# Shaping a minibinder for a bacterial MaoC-like protein

The target is a bacterial MaoC-like domain-containing protein, and the sequence shown may be just one domain of it. The binding site combines a strand with neighbouring loops and short helical stretches.

Target sequence: MNLYFEDFEVGEKFSTPGRSIFNTDIVNFVGLTGMYEDLFCNLEYIEKASAFKKRIVPGALTLSVSVGLFSRTCWFDKTGLALTGFRKINFINPLVPGDTIRNECEVIGKQESERRDGGILTLQVIVKNQRDEDIVSYQTLGLMAKRG

The binder is a 94-residue miniprotein, starting from: MSRRRKLTPEQRRAVRVAERLLKKLKGFKVEVEDADNKHADFAIKITIEVGDGEVSFKVAFNLEELKSDEKIADVVKQYMVYVFGGAFEDELNS

Backbone model:
């Protein structure tokens, strides 16, 4: 069920499947990236000094998981040629281990591209948790294939 | 023309401390906003210019955190780490 550039209309809304985030995801992300900040890895610091009072999911991990959720839809399989940019990233609330997120999306722009057989699709993305709270919002710019 | 709302003393303190902390960054903006939860009295929205784009985040404060410039700065630094990891550590600790 791949969708092409022409299949999207400005104002169209859709959602991705959800995914839960656990302590193991934080451990793996920190190990992969080297982001060994006390805020993420030091439970004594978290208990005594953290403004968040809990172990939180790094903002970059939340964003990365959110982008990955688009792969779960299959809409962009073979037609999503490139993710070309992010705009207006706004971190609203942190996640904690055990939270589940999904993307709520709206098509906010379409622009033809004369240099390629494709077009730029701009999505407004709002990441929500299992309590419908806003977690992060951002815009993606993606190069999409055309049918013809 | 819109007029800027008068800030409370606590809001001015939070903005002043955040602006001082961020002064070595190439571009930023600090704005007072309503808090998103009932445990906070207000928030500041910090917007950081990154290349041609922007990253923003809300720092929520309760009254206890507003009692010292050091605590306000510490809270803002923790939100910077939440968003950016250690990327701005040198700029924030000057």
């Amino acid at each position: 069920m791949n969708l092409y550039f022409e299949d999207f209309e400005v104002g169209e809304k859709f959602s991705t499947p959800g995914r839960s985030i656990f302590n193991t995801d934080i451990v793996n992300f920190v190990g992969l990236t080297g982001m060994y900040e006390d805020l993420f890895c030091n439970l004594e610091y978290i208990e005594k000094a953290s403004a968040f009072k809990k172990r939180i999911v790094p903002g970059a991990l939340t964003l990365s998981v959110s982008v990955g959720l688009f792969s779960r839809t299959c809409w962009f399989d073979k037609t999503g040629l490139a993710l070309t940019g992010f705009r207006k990233i706004n971190f609203i609330n942190p996640l904690v281990p055990g939270d589940t997120i999904r993307n709520e999306c709206e098509v906010i722009g379409k622009q033809e591209s004369e240099r390629r057989d494709g077009g730029i699709l701009t999505l407004q993305v709002i990441v929500k948790n299992q309590r419908d709270e806003d977690i992060v919002s951002y815009q993606t710019l993606g190069l999409m294939a055309k049918r013809g | 023309m819109s007029r800027r709302r008068k800030l409370t003393p606590e809001q001015r303190r939070a903005v002043r401390v955040a602006e001082r902390l961020l002064k070595k960054l190439k571009g930023f903006k600090v704005e007072v906003e309503d808090a998103d939860n009932k445990h906070a009295d207000f928030a500041i929205k910090i917007t950081i210019e990154v290349g041609d784009g922007e990253v923003s985040f809300k720092v929520a404060f309760n009254l206890e955190e507003l009692k010292s410039d050091e605590k306000i700065a510490d809270v803002v630094k923790q939100y910077m780490v939440y968003v950016f990891g250690g990327a701005f550590e040198d700029e924030l600790n000057s």

Every structure and every effect on binding described here is a computational prediction, and none has been measured. Each variant adds a mutation to the running best and is compared with it.

## Helix 3 at the interface

Problem: The starting design has a tyrosine in helix 3. What does Y82W do?

Solution: Predicted binding is stronger, and Y82W is carried forward. The tyrosine lies against target F52, I56, P58, G59, F91 and P94 and hydrogen-bonds to the backbone of target N93. Tryptophan keeps most of this packing, along with a main-chain hydrogen bond to target G59. It now rests on N93 and hydrogen-bonds to the backbone of target V57 instead. The broader ring probably fills this largely nonpolar pocket better, with its NH suitably placed for a backbone carbonyl.

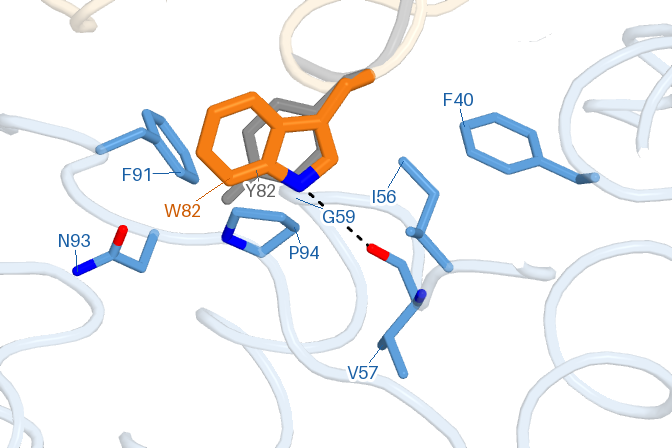
Binder mutation Y82W, with the old side chain in gray, the new one in orange, and target residues including V57, F91, N93 and P94 in blue. These views use one predicted model apiece and draw its polar contacts as dashes; the text goes by what most predictions agree on, which may be fewer bonds.

Problem: How does the same side chain fare one position along, as V83W?

Solution: Predicted binding is far weaker, so valine stays. Binder V83 sits against target F91, whereas the tryptophan variant cannot be placed on the target with confidence. There are no reliable new contacts to read, but a plausible inference is that the space is too tight for a large ring.

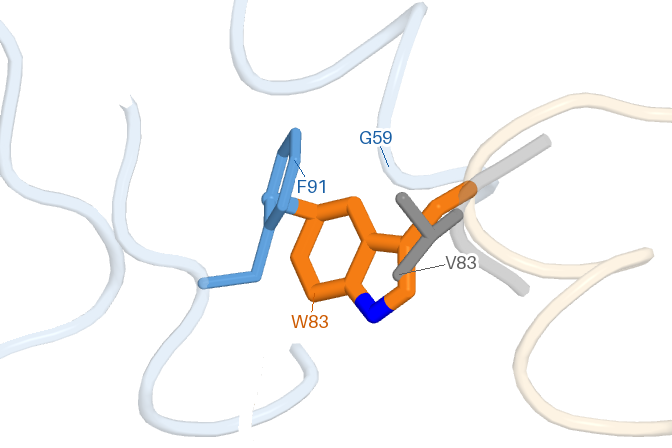
Binder mutation V83W, shown with target G59 and F91.

## The binder's sheet

Problem: Binder F57 lies in strand 3. What follows from F57L?

Solution: The mutation is predicted to be helpful and joins the running best. Phenylalanine packs against target F91, while leucine only grazes target N90 and F91. Nearby, binder K58 gains contact with target I92, and binder S56 trades its hydrogen bond to target N90 for packing. The smaller side chain may let the strand settle more comfortably, so a residue can touch the target less and still improve the design.

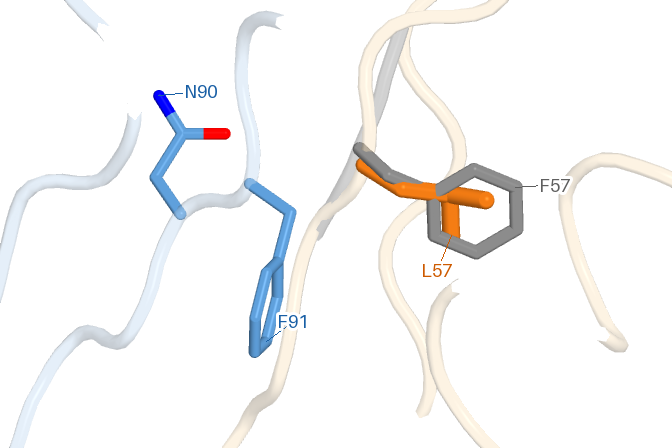
Binder mutation F57L, shown with target N90 and F91.

Problem: What happens when S56D places an acid in strand 3?

Solution: Predicted binding is weaker, and serine is retained. Both residues form main-chain hydrogen bonds with target I89 and F91 and lie against target N90, so the contacts do not explain the loss. Aspartate's charge or its poor fit to strand geometry could contribute.

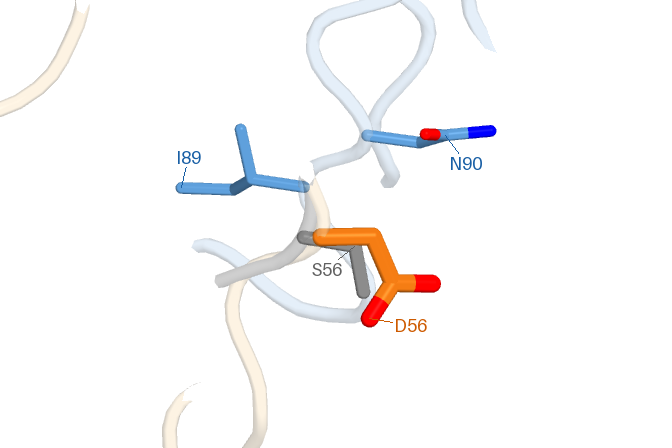
Binder mutation S56D, shown with target I89 and N90.

Problem: In strand 2, what is the effect of K45T?

Solution: It is predicted to be harmless, with no clear gain, and is not adopted. The lysine just brushes target N90, and threonine has no lasting contact with the target. Such a glancing touch seems to contribute little.

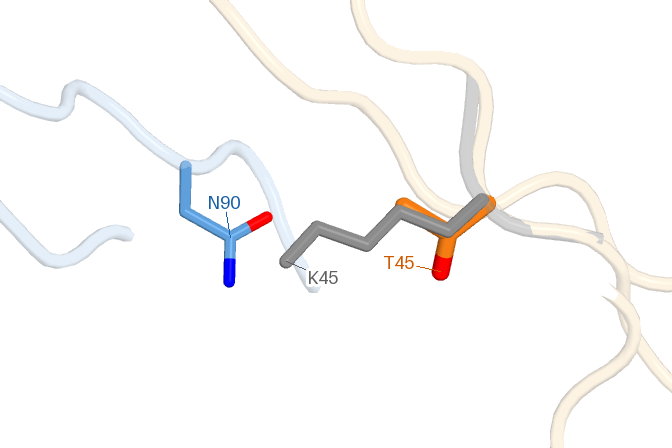
Binder mutation K45T, shown with target N90.

## Across helix 3 and strand 3

Problem: The running best has tryptophan at position 82. How does W82T compare?

Solution: Predicted binding becomes much weaker, and W82 remains. Threonine keeps the main-chain hydrogen bond to target G59 but packs only against target F52. Contacts with target I56, P58, F91, N93 and P94 disappear, as does the hydrogen bond to target V57. Binder V81 also loses touch with target F40. The short side chain presumably leaves much of the pocket empty.

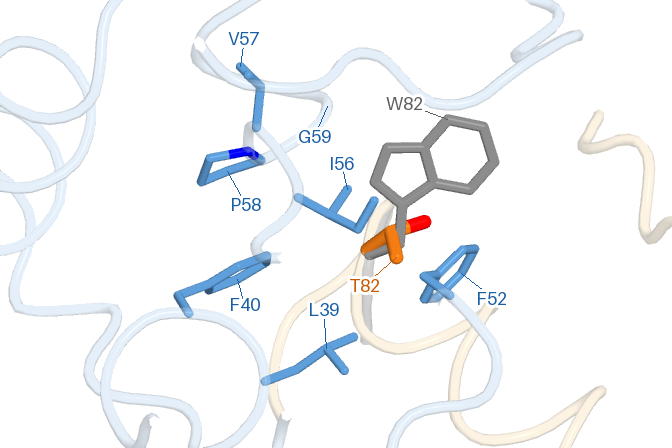
Binder mutation W82T, shown with target residues including F52, I56, V57, P58 and G59.

Problem: What does an aromatic side chain do in strand 3, as S56W?

Solution: It is predicted to be very harmful and is set aside. Tryptophan preserves the main-chain pairing with target I89 and F91 and the packing on target N90, and even adds a hydrogen bond to N90. These contacts do not account for the outcome. Taken with S56D, it suggests that the position prefers something small and uncharged.

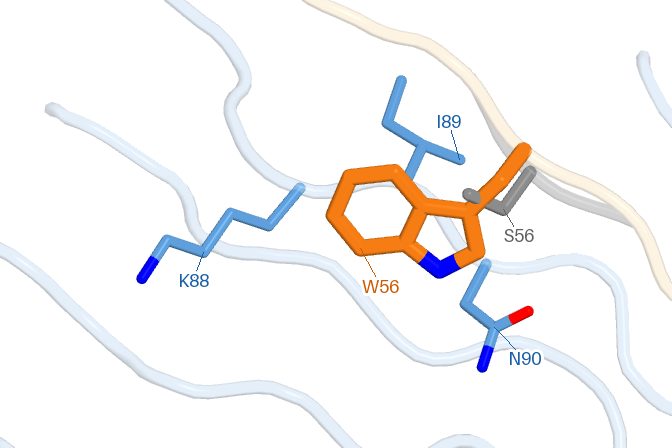
Binder mutation S56W, shown with target K88, I89 and N90.

Problem: Binder Q78 is in helix 3. How does Q78R change the prediction?

Solution: Predicted binding is far weaker, so the running best keeps glutamine. Q78 nestles against target L39, S50 and A51 and hydrogen-bonds to the backbone of target A49 and A51. Arginine still touches A49 and A51 and hydrogen-bonds to target Y45, but it gives up the backbone bonds and the packing on L39 and S50. Binder S56 also regains its hydrogen bond to target N90. Glutamine's amide appears to sit at the right reach for the target backbone, which the longer arginine overshoots.

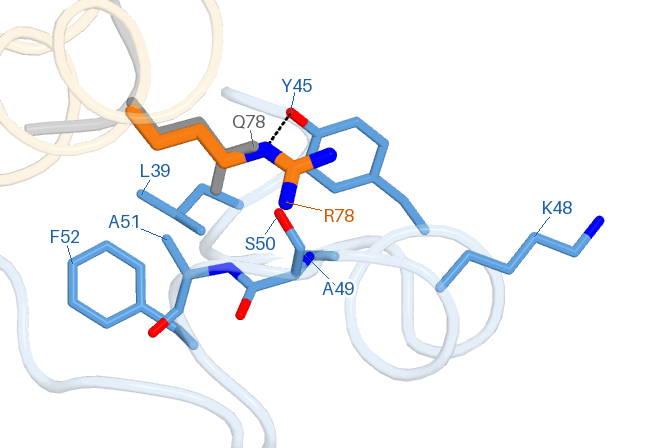
Binder mutation Q78R, shown with target residues including L39, Y45, A49, S50 and A51.

Problem: A turn further along helix 3, what comes of V81F?

Solution: The mutation is predicted to be strongly harmful and is dropped. Valine packs against target E37, L39 and F40, but phenylalanine touches only E37. The ring probably cannot fit where valine sits and turns away from the nonpolar surface. A larger hydrophobic residue does not guarantee more hydrophobic contact.

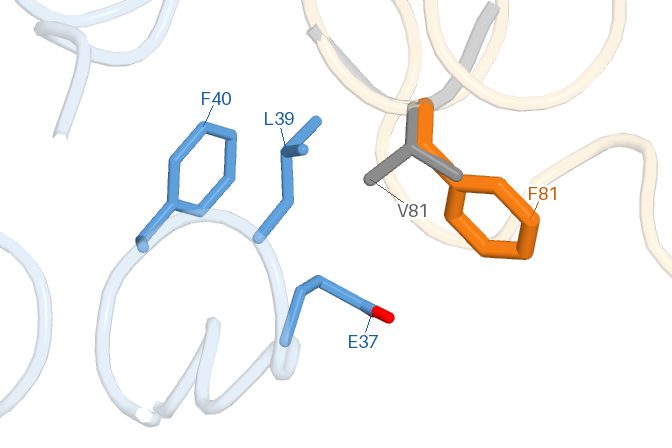
Binder mutation V81F, shown with target E37, L39 and F40.

## Helix 3 and the other helices

Problem: What is the effect of shortening an acid in helix 2 with E65D?

Solution: Predicted binding is about the same, and the running best is unchanged. Glutamate only skims target A51, and aspartate makes no persistent contact. The charge is preserved, and the lost touch appears dispensable.

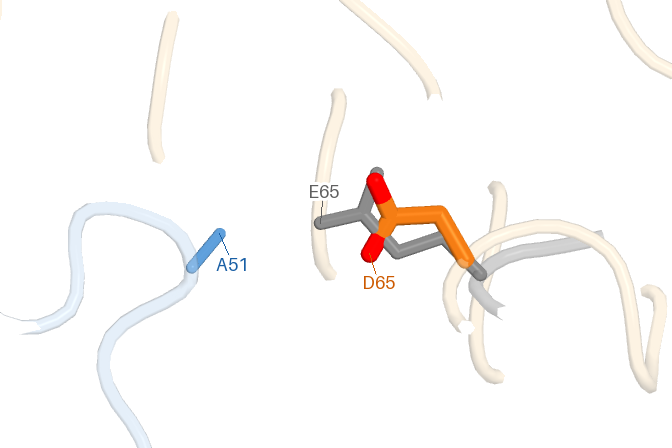
Binder mutation E65D, shown with target A51.

Problem: Back in helix 3, how does V83L fare?

Solution: Predicted binding is much weaker, and valine is kept. Leucine packs against target F91 just as valine does. Elsewhere, binder W82 gains packing on target G59, and binder S56 switches from packing on target N90 to hydrogen-bonding with it. These shifts do not clearly explain so large a loss. As with V83W, extra bulk may crowd a snug space.

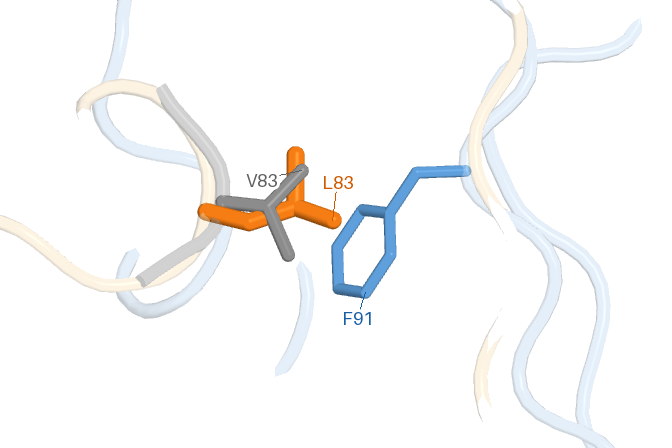
Binder mutation V83L, shown with target F91.

Problem: Binder A14 belongs to helix 1. What does A14I do?

Solution: Predicted binding is stronger, and A14I becomes part of the running best. Neither alanine nor isoleucine makes steady contact with the target, so the interface offers no explanation. The larger nonpolar side chain might improve packing within the binder and steady its binding face, though this is conjecture.

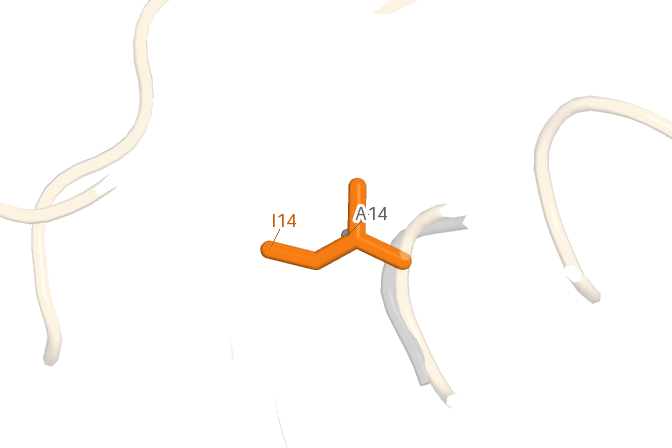
Binder mutation A14I, with no target residue near enough to be drawn.

Problem: Isoleucine shares valine's branching next to the backbone. What is the outcome of V83I?

Solution: It is predicted to be harmful, so V83 stays. Both side chains rest on target F91, and the contacts reveal no cause. The loss is milder than with leucine or tryptophan, perhaps because isoleucine preserves more of valine's shape. Every replacement tried here is larger than valine and fares worse, which is consistent with a tight size limit.

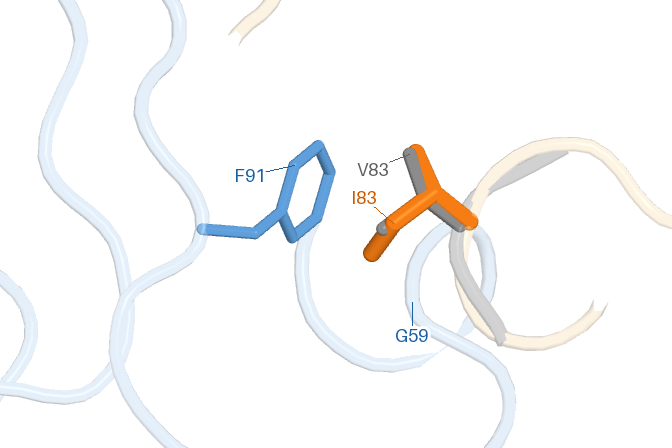
Binder mutation V83I, shown with target G59 and F91.

Problem: How does the design respond to L63Y in helix 2?

Solution: The mutation is predicted to be neutral and is not carried forward. Neither leucine nor tyrosine holds a steady contact with the target. The binder seems able to accommodate the ring without affecting the interface.

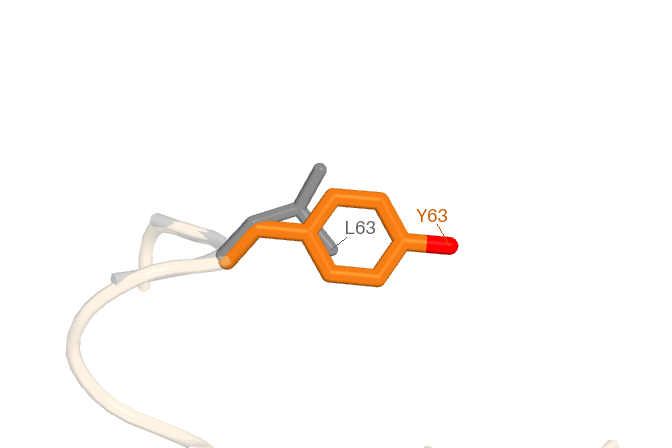
Binder mutation L63Y, with no target residue near enough to be drawn.

## The paired strands and the pocket

Problem: What does E54D do in strand 3?

Solution: Predicted binding is essentially unchanged, and glutamate remains. Either residue makes a main-chain hydrogen bond with target I89. Because that contact uses the backbone and the charge is the same, side-chain length probably matters little.

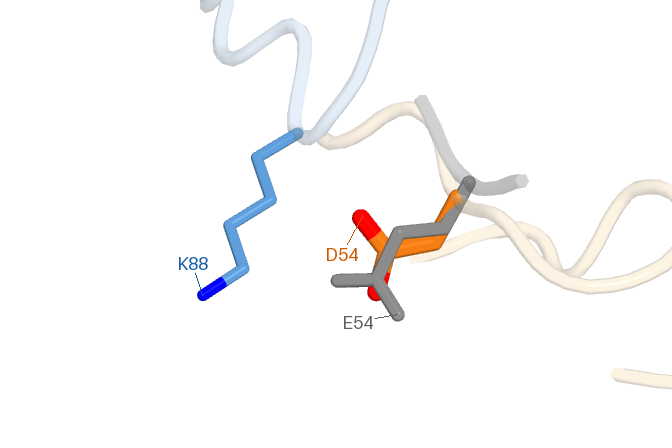
Binder mutation E54D, shown with target K88.

Problem: Glutamine, like tryptophan, has a side-chain hydrogen-bond donor. What follows from W82Q?

Solution: Predicted binding is far weaker, and tryptophan stays. Glutamine retains the hydrogen bonds to the backbone of target V57 and G59 and still touches target F52 and I56. It loses the packing on target P58, F91, N93 and P94, and binder E89 now lies near the similarly charged target E37. Together with W82T, this suggests that the pocket needs a broad aromatic surface and that hydrogen bonds alone are insufficient.

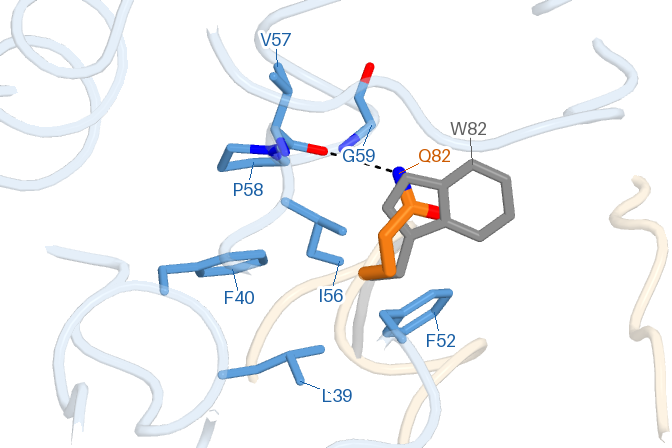
Binder mutation W82Q, shown with target residues including F52, I56, V57, P58 and G59.

Problem: What happens when S56K puts a positive charge in strand 3?

Solution: The mutation is predicted to be harmful and is not kept. Lysine maintains the main-chain bonds to target I89 and F91 and the packing on target N90, so its own contacts do not explain the result. Binder E89 again comes near target E37, which may add repulsion. Acidic, basic and aromatic replacements all do worse than serine, supporting a preference for a small, neutral residue.

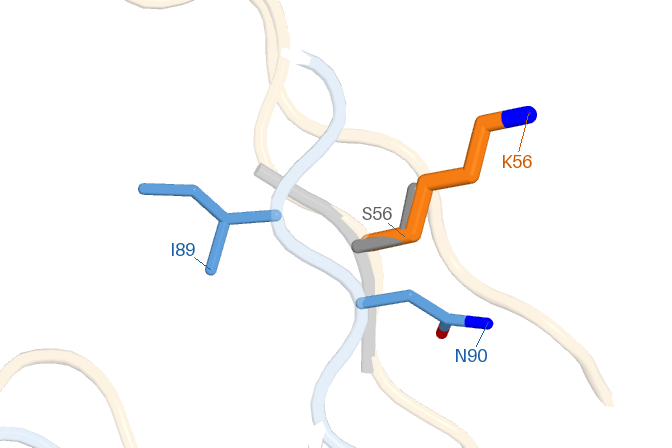
Binder mutation S56K, shown with target I89 and N90.

## What the target wants

The best design overall combines Y82W + F57L + A14I. Its predicted binding is far stronger than that of the starting design, and its interface is modelled with confidence.

Final sequence: MSRRRKLTPEQRRIVRVAERLLKKLKGFKVEVEDADNKHADFAIKITIEVGDGEVSLKVAFNLEELKSDEKIADVVKQYMVWVFGGAFEDELNS

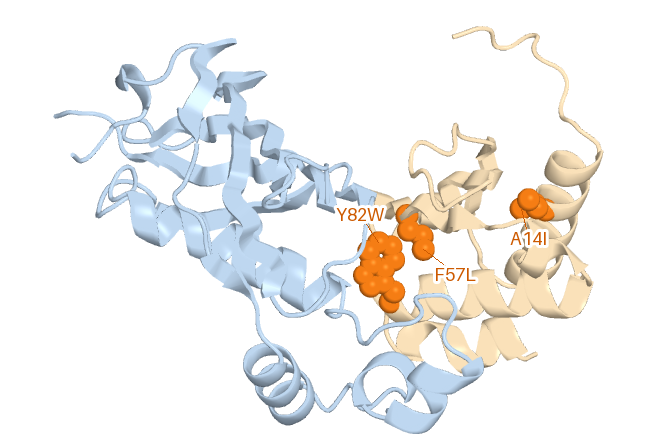
The whole final complex, with the target in pale blue, the binder in pale orange, and side chains that differ from the start as orange spheres.

The predictions favor a binder that pairs a strand with the target's strand and lays a helix across the adjoining surface. Binder positions 54, 56 and 58 make main-chain hydrogen bonds with target I89 and F91, while binder V55 packs against the same residues. Position 54 accepts either acid, position 56 does best with serine, and leucine is preferred to phenylalanine at 57.

On helix 3, the predictions favor a large aromatic at binder position 82, with tryptophan best at filling the pocket around target F52, I56, P58, F91 and P94. Its neighbours should be compact and nonpolar: valine at 81 against target L39 and F40, and valine at 83 against target F91. Glutamine at 78 suits the backbone of target A49 and A51. Binder V75 and Y79 also touch this loop, and binder G86 hydrogen-bonds to target E37, but these positions are untested. Away from the interface, isoleucine is favored over alanine at 14, while 45, 63 and 65 tolerate the replacements tried.

The changes predicted to weaken binding, and so to be avoided, are a small or polar nonaromatic residue at 82, added bulk at 81 or 83, arginine at 78, and charge or bulk at 56.